Target, a cupin domain-containing protein from Nocardioides: MAHRRGVARGSETTMRSSSTETTEGLEWGDLLVEFETFPAGLDTAPLLRGLPGDACPCPHWGYVLRGSFVVRYADHEETVSAGDAFYLQPGHVPVFLEETEMIEFSPITKMAEVMEVVTANATELEGVPWG

Starting binder, an 80-residue minibinder: DDDDFDADEKASIYFNEDGDIAQVFVKLDADSNPSKDEILDFVRRRFPDELEGYSAVSVRLWEMPFPGAIIAVVIFRRKQ

The binder lays a four-stranded sheet and a loop against the target's stretch from T37 to L47 and its helical region from I108 to T123. All structures and outcomes here are computed, and none has been measured. Each round changes the template, meaning the best binder so far.

## Round 1

Binder F25, on strand 2, rests against target L42, L47 and A122, while loop residue F66 touches target I108 and A112. What does F25I+F66K do?

Result: The pair is predicted to diminish binding sharply, and the model cannot place the binder with confidence. Shrinking one side chain and charging the other may disrupt two hydrophobic patches, though their shares cannot be separated.

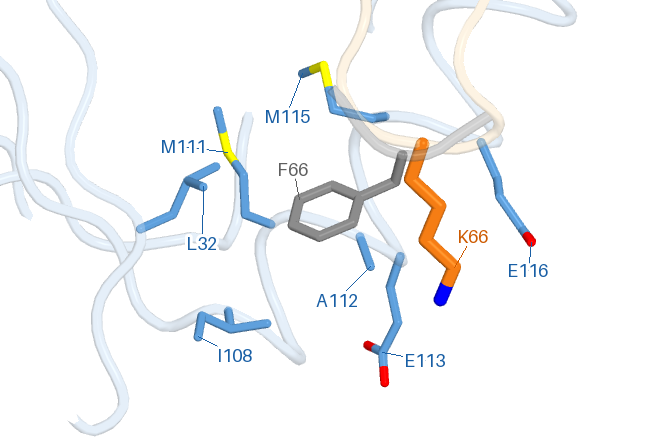
F66K laid onto the template's pose near target I108 and A112, with the old side chain gray, the new one orange and target residues blue. These views use one predicted model apiece and draw its polar contacts as dashes; the text goes by what most predictions agree on, which may be fewer bonds.

## Round 2

On binder strand 3, E63 sits near the like-charged target E24, and M64 grazes target M115, V118 and T119. How does E63S+M64T fare?

Result: The modelled interface holds level, so the template stays. S63 brushes target T23 and T64 brushes M115. Removing the likely repulsion is apparently not enough in this pairing.

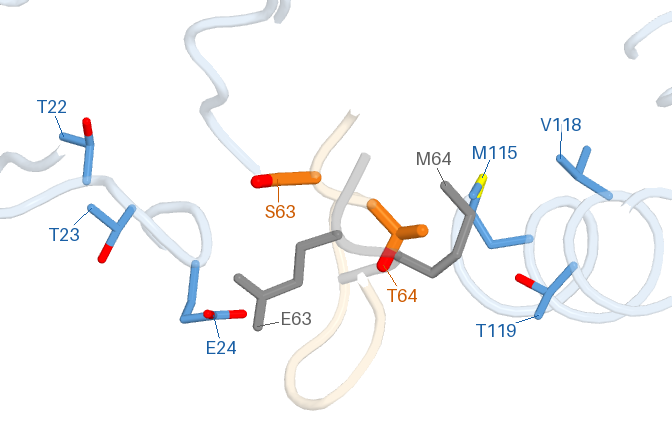
E63S+M64T beside target T23, E24 and M115.

## Round 3

Binder W62, on strand 3, lies against target F38 and L47. What follows from W62N?

Result: Predicted binding is about the same, and the template stands. The binder shifts, leaving N62 just grazing target T37. The large ring seems dispensable here.

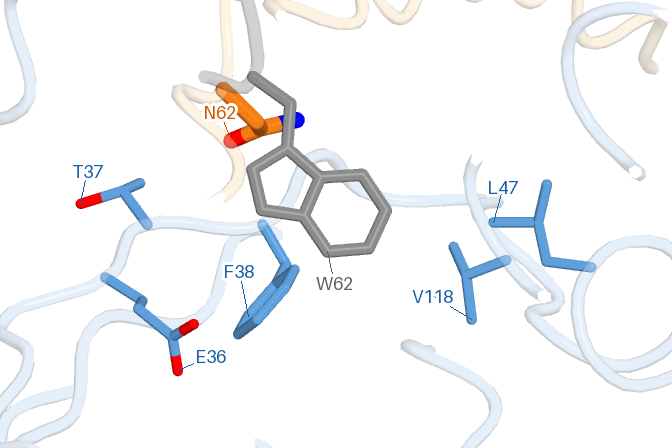
W62N near target T37, F38 and L47.

## Round 4

Binder Y14, on strand 1, contacts target P46, and E63 lies near target E24. What about Y14D+E63K?

Result: The modelled interface deteriorates severely, with no reliable placement. Lysine ought to suit a nearby glutamate, so suspicion falls on trading the ring beside P46 for a small acid, but neither change is isolated.

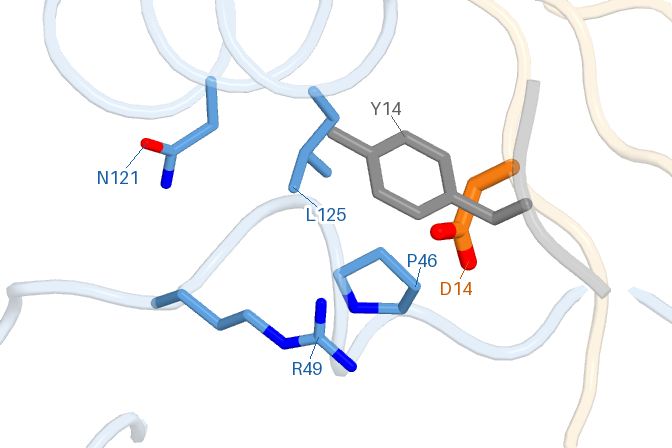
Y14D near target P46, N121 and L125.

## Round 5

Binder loop residue E9 skims target E126, and F66 meets target I108 and A112. How does E9Q+F66V compare?

Result: Predicted binding hardly moves, and neither change is kept. Q9 has no lasting contact, while V66 finds target M115. A smaller hydrophobic side chain appears adequate beside this helix.

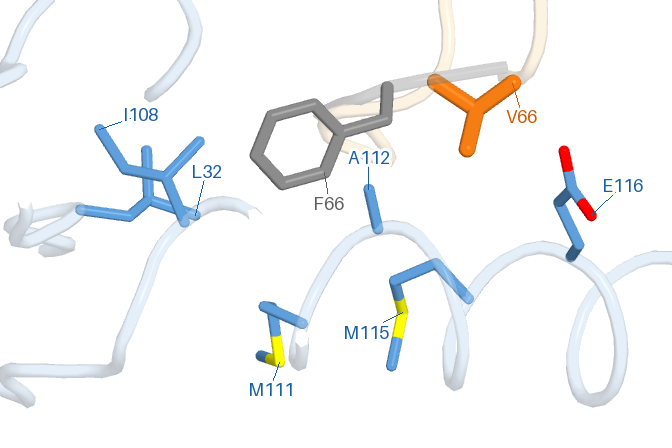
F66V near target I108, A112 and M115.

## Round 6

Binder R60, on strand 3, lies against target T37 and P39, while E63 faces target E24. What does R60T+E63W do?

Result: The pair is predicted to boost binding and becomes the template. In a shifted pose, T60 retains target P39 and W63 meets target R16. Threonine suits a strand, and tryptophan offers a broad contact surface. Since serine also removed the charge at 63 without a gain, these features may matter more than charge relief, though neither change earns sole credit.

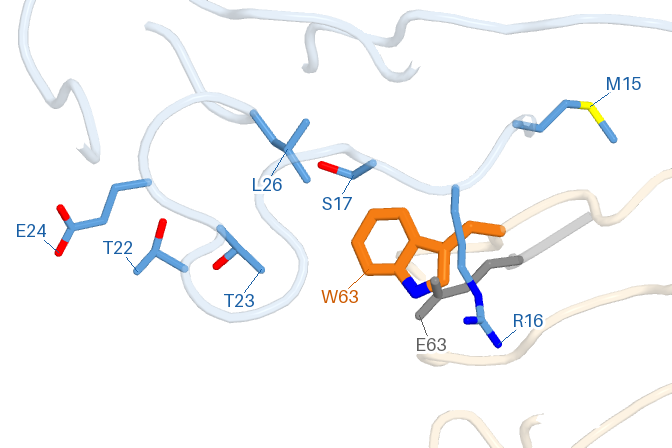
E63W among target R16, T23 and E24.

## Round 7

Binder Y14 now touches target P46 and W130 and hydrogen-bonds to the N121 backbone. K27, on strand 2, contacts target T119 and T123. What happens with Y14F+K27Y?

Result: The modelled interface deteriorates, and the pair is dropped. Y27 keeps both threonines. F14 touches target P46 and G127 but loses W130 and the hydrogen bond, making the missing hydroxyl a plausible cause.

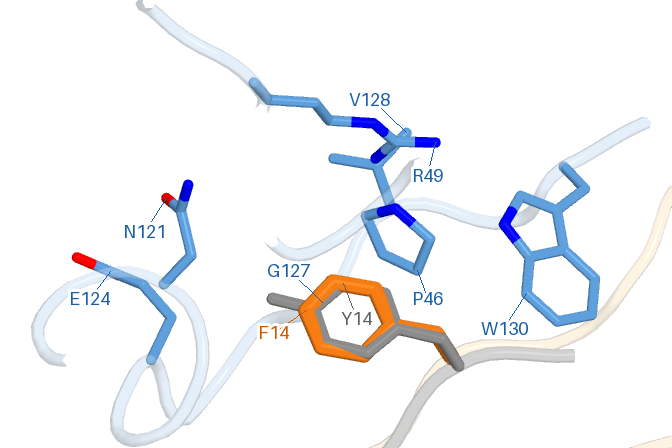
Y14F near target P46, N121 and W130.

## Round 8

In the binder's loops, N33 has no lasting target contact and P67 grazes target T119. How does N33E+P67K fare?

Result: These changes are predicted to diminish binding and are discarded. K67 forms a salt bridge with target E116, but the binder shifts and its K27 loses target T119. Proline's rigidity may be worth more than an exposed charge pair, although E33 could also contribute.

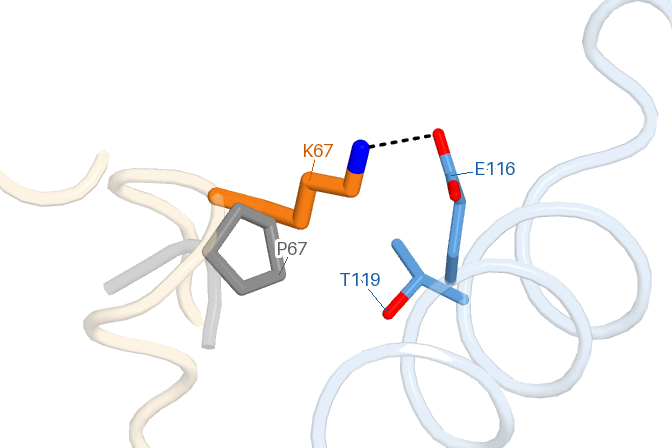
P67K beside target E116 and T119.

## Round 9

Binder Y14 holds target P46, W130 and the N121 backbone, while T60 touches target P39. What does Y14L+T60I bring?

Result: The template remains, as the modelled interface deteriorates. L14 reaches target P46, L125, G127, V128 and W130, and I60 adds T37. The hydrogen bond disappears again, suggesting that broader hydrophobic contact does not replace it.

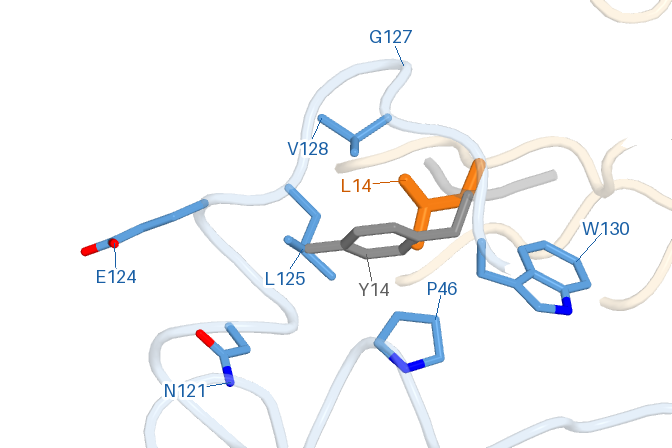
Y14L among target P46, L125, V128 and W130.

## Round 10

Binder L61, on strand 3, makes no lasting target contact. What is the effect of L61I?

Result: This change alone is predicted to diminish binding and is rejected. I61 also stays clear of the target, yet the pose moves and binder K27 loses target T119. Branching nearer the backbone may alter the sheet's packing.

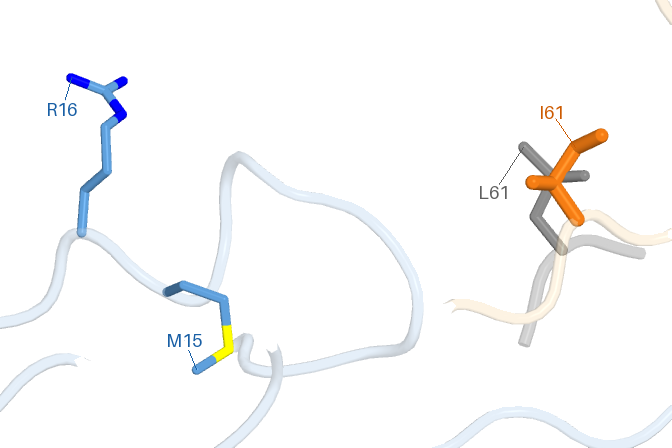
L61I near target M15 and R16.

## Round 11

On binder strand 1, S12 hydrogen-bonds to the target's A122 backbone and touches E124, while Y14 engages target P46, W130 and N121. What follows from S12D+Y14H?

Result: The modelled interface deteriorates greatly, and the template stays. D12 touches target T123 and L125, and H14 keeps P46 and W130, but both hydrogen bonds vanish. Aspartate normally cannot donate to a backbone carbonyl, and histidine is shorter than tyrosine, which may explain the losses.

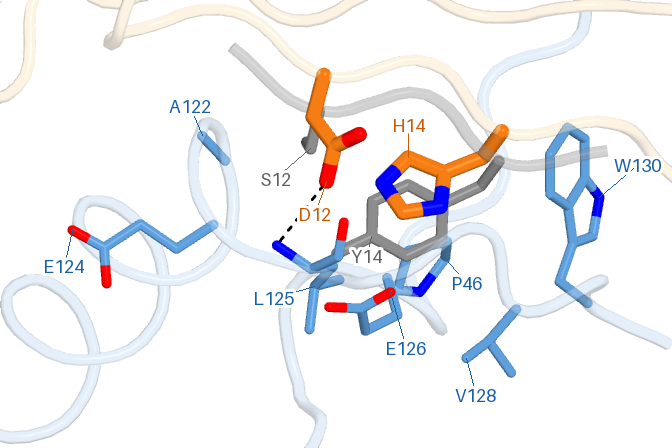
S12D+Y14H near target P46, A122, L125 and W130.

## Round 12

Binder A30 sits in a loop without lasting target contact. How does A30L compare?

Result: It is predicted to diminish binding and is set aside. L30 makes no contact either. Elsewhere, binder F15 gains target W130, while K27, P65 and L71's predecessor aside, no direct cause is evident.

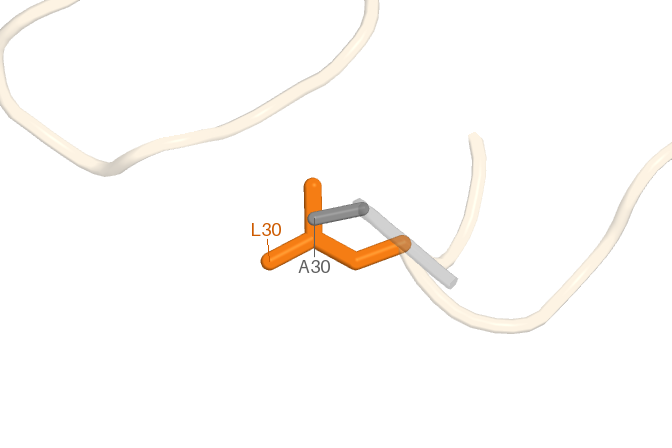
A30L with the template laid onto the new pose and no target residue close enough to draw.

## Round 13

Binder V43, in the helix, and E52, in a loop, both lack lasting target contact. What does V43A+E52K do?

Result: The modelled interface deteriorates, so neither is kept. Both positions stay off the target, and binder W63 gains target T23. The contacts do not explain the decline, though alanine might support the fold less well.

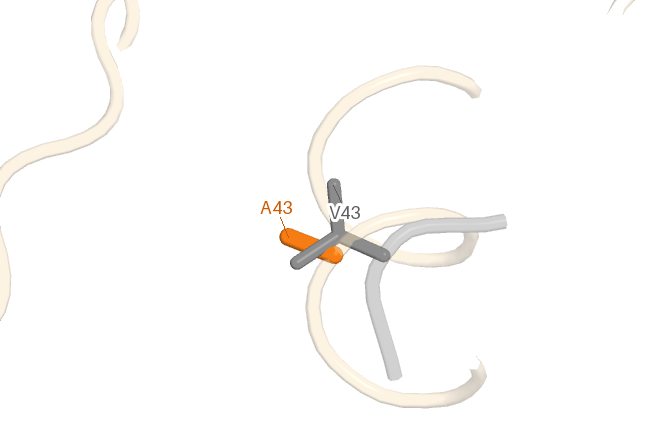
V43A, with no target residue close enough to draw.

## Round 14

Binder V73, on strand 4, touches target P39. What comes of V73I?

Result: The modelled interface improves, and I73 joins the template. It keeps target P39 and reaches L42, so the extra carbon probably fills a hydrophobic gap while preserving a strand-friendly shape. Binder S12 also gains a backbone-to-backbone hydrogen bond with target A122, and W62 trades target L47 for M115.

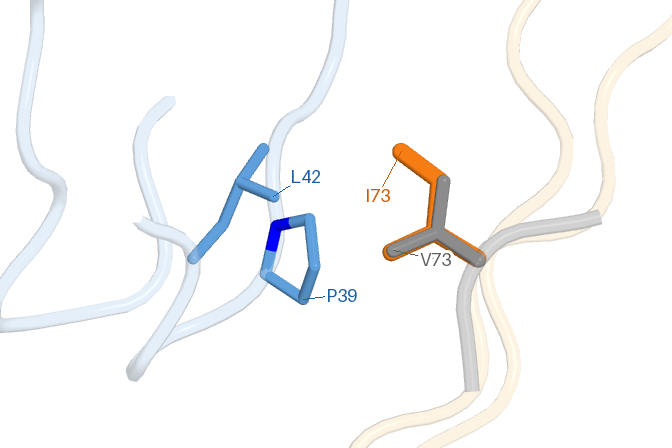
V73I beside target P39 and L42.

## Round 15

Binder R46, in the helix, grazes target L125. W62 hydrogen-bonds to target E36 and touches F38, M115 and V118. How does R46P+W62R fare?

Result: Predicted binding is essentially unchanged, as is the template. Binder P46 has no lasting contact. R62 keeps target F38 and forms a salt bridge with E36, perhaps offsetting the lost hydrophobic contacts.

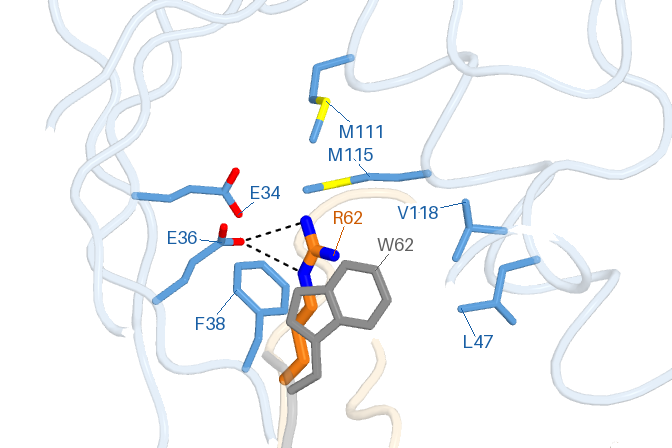
W62R near target E36, F38 and M115.

## Round 16

In the binder's loops, E50 has no lasting target contact, and F66 meets target L32, I108 and A112. What about E50L+F66L?

Result: The modelled interface is comparable, and the template stands. L50 stays off the target, while L66 retains L32 and A112. As with valine, hydrophobic character seems sufficient at 66.

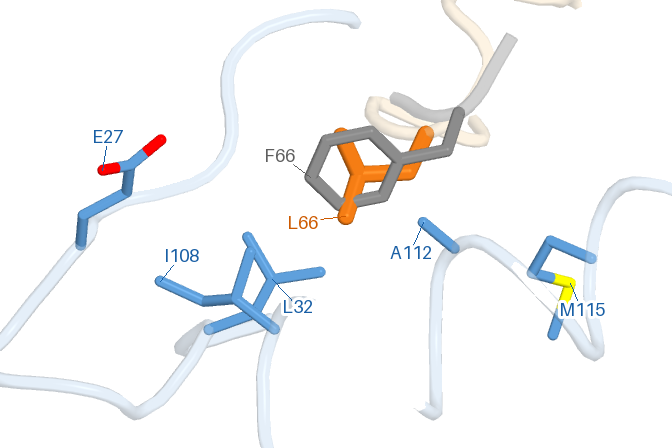
F66L near target L32, I108 and A112.

## Round 17

Binder I21, on strand 2, skims target G41, and I71, on strand 4, contacts target A122. What does I21D+I71L do?

Result: Together they are predicted to boost binding, and both enter the template. D21 has no lasting contact, L71 still touches target A122, and binder W62 trades packing against target V118 for E36. Leucine may fit better, or aspartate may suit an exposed position, but the contacts do not settle it.

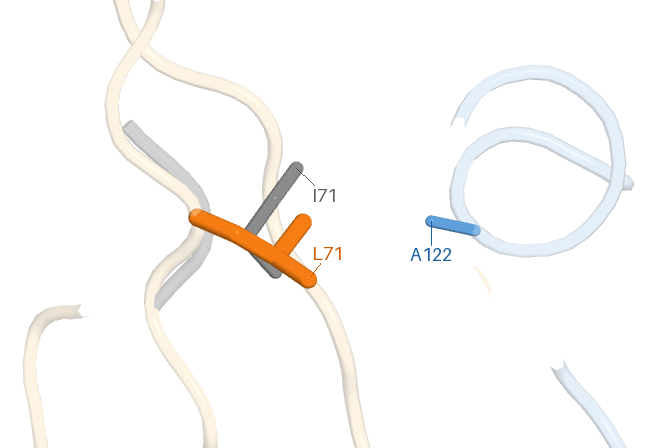
I71L beside target A122.

## Round 18

Binder Y14 touches target P46 and W130 and hydrogen-bonds to E124 and the N121 backbone. L61 has a backbone hydrogen bond with target T22. What happens with Y14F+L61V?

Result: The modelled interface deteriorates sharply, and the pair is dropped. The pose shifts, F14 keeps only target P46, and V61 loses T22. Binder S12 also loses its hydrogen bonds to target N121 and A122. Both changes are suspect, given the earlier declines with Y14F+K27Y and L61I.

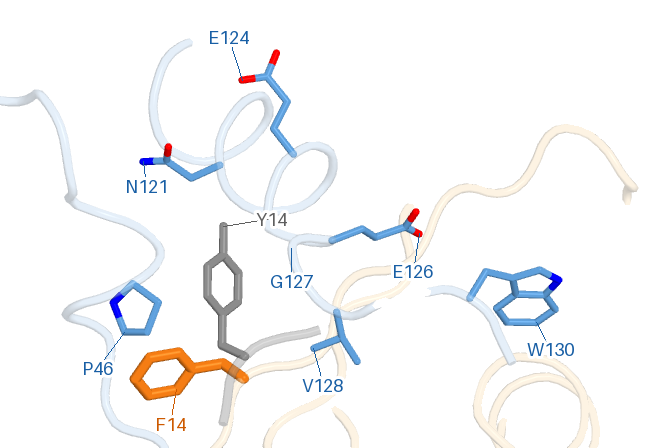
Y14F near target P46, N121, E124 and W130.

## Round 19

Binder loop residue E17 brushes target W130, and R46 now has no lasting target contact. How does E17Y+R46P compare?

Result: The pair is predicted to diminish binding greatly and is discarded. The binder adopts a different pose, with neither new residue in steady contact. Proline can disturb a helix, but R46P was tolerated alongside W62R, so E17Y or the combination with this template may be responsible.

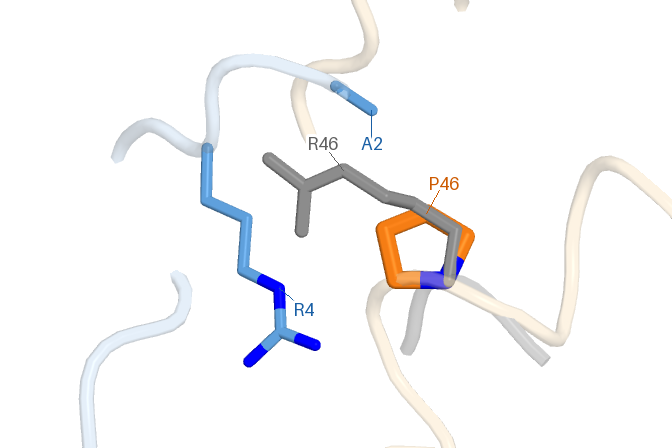
R46P near target A2 and R4, with the template laid onto the new pose.

## What this target wants

The best design comes from round 17 and carries I21D+R60T+E63W+I71L+V73I. Its modelled interface is confident and greatly improved over the start.

Final binder: DDDDFDADEKASIYFNEDGDDAQVFVKLDADSNPSKDEILDFVRRRFPDELEGYSAVSVTLWWMPFPGAILAIVIFRRKQ

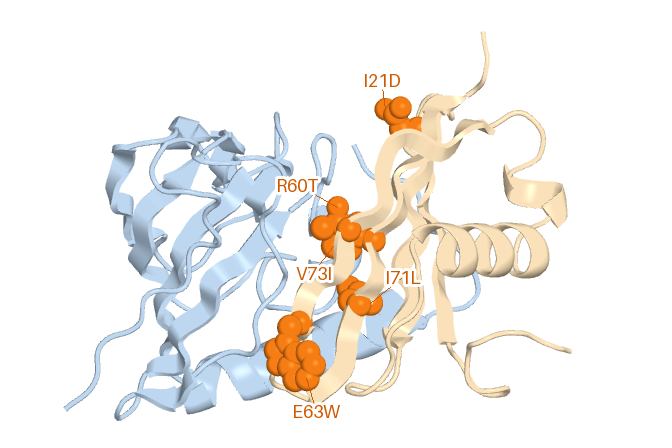
The final complex, with the target pale blue, the binder pale orange and side chains that differ from the start as orange spheres.

The predictions favor hydrogen-bond donors on binder strand 1: S12 against the backbone of target N121 and A122, and Y14 bonding to target N121 and E124 while touching P46 and W130. Every variant lacking Y14 fares worse, although each carries a second change.

They also favor a hydrophobic center, with binder F25 against target L42, L47 and A122, L71 against A122, and I73 against P39 and L42. Only V73I is isolated as a gain. Binder T60 and W63 are favored as a pair, ending up against target T37 and P39, and T23 and E24, respectively. Position 66 accepts phenylalanine, leucine or valine beside the target helix, and position 62 tolerates polar replacements.

The predictions argue against charges at binder positions 12, 14 and 66, tested only in pairs, and against isoleucine or valine at 61. They also caution against treating positions off the interface, such as 30, as free to change, or taking a new salt bridge or extra contacts as proof of improvement.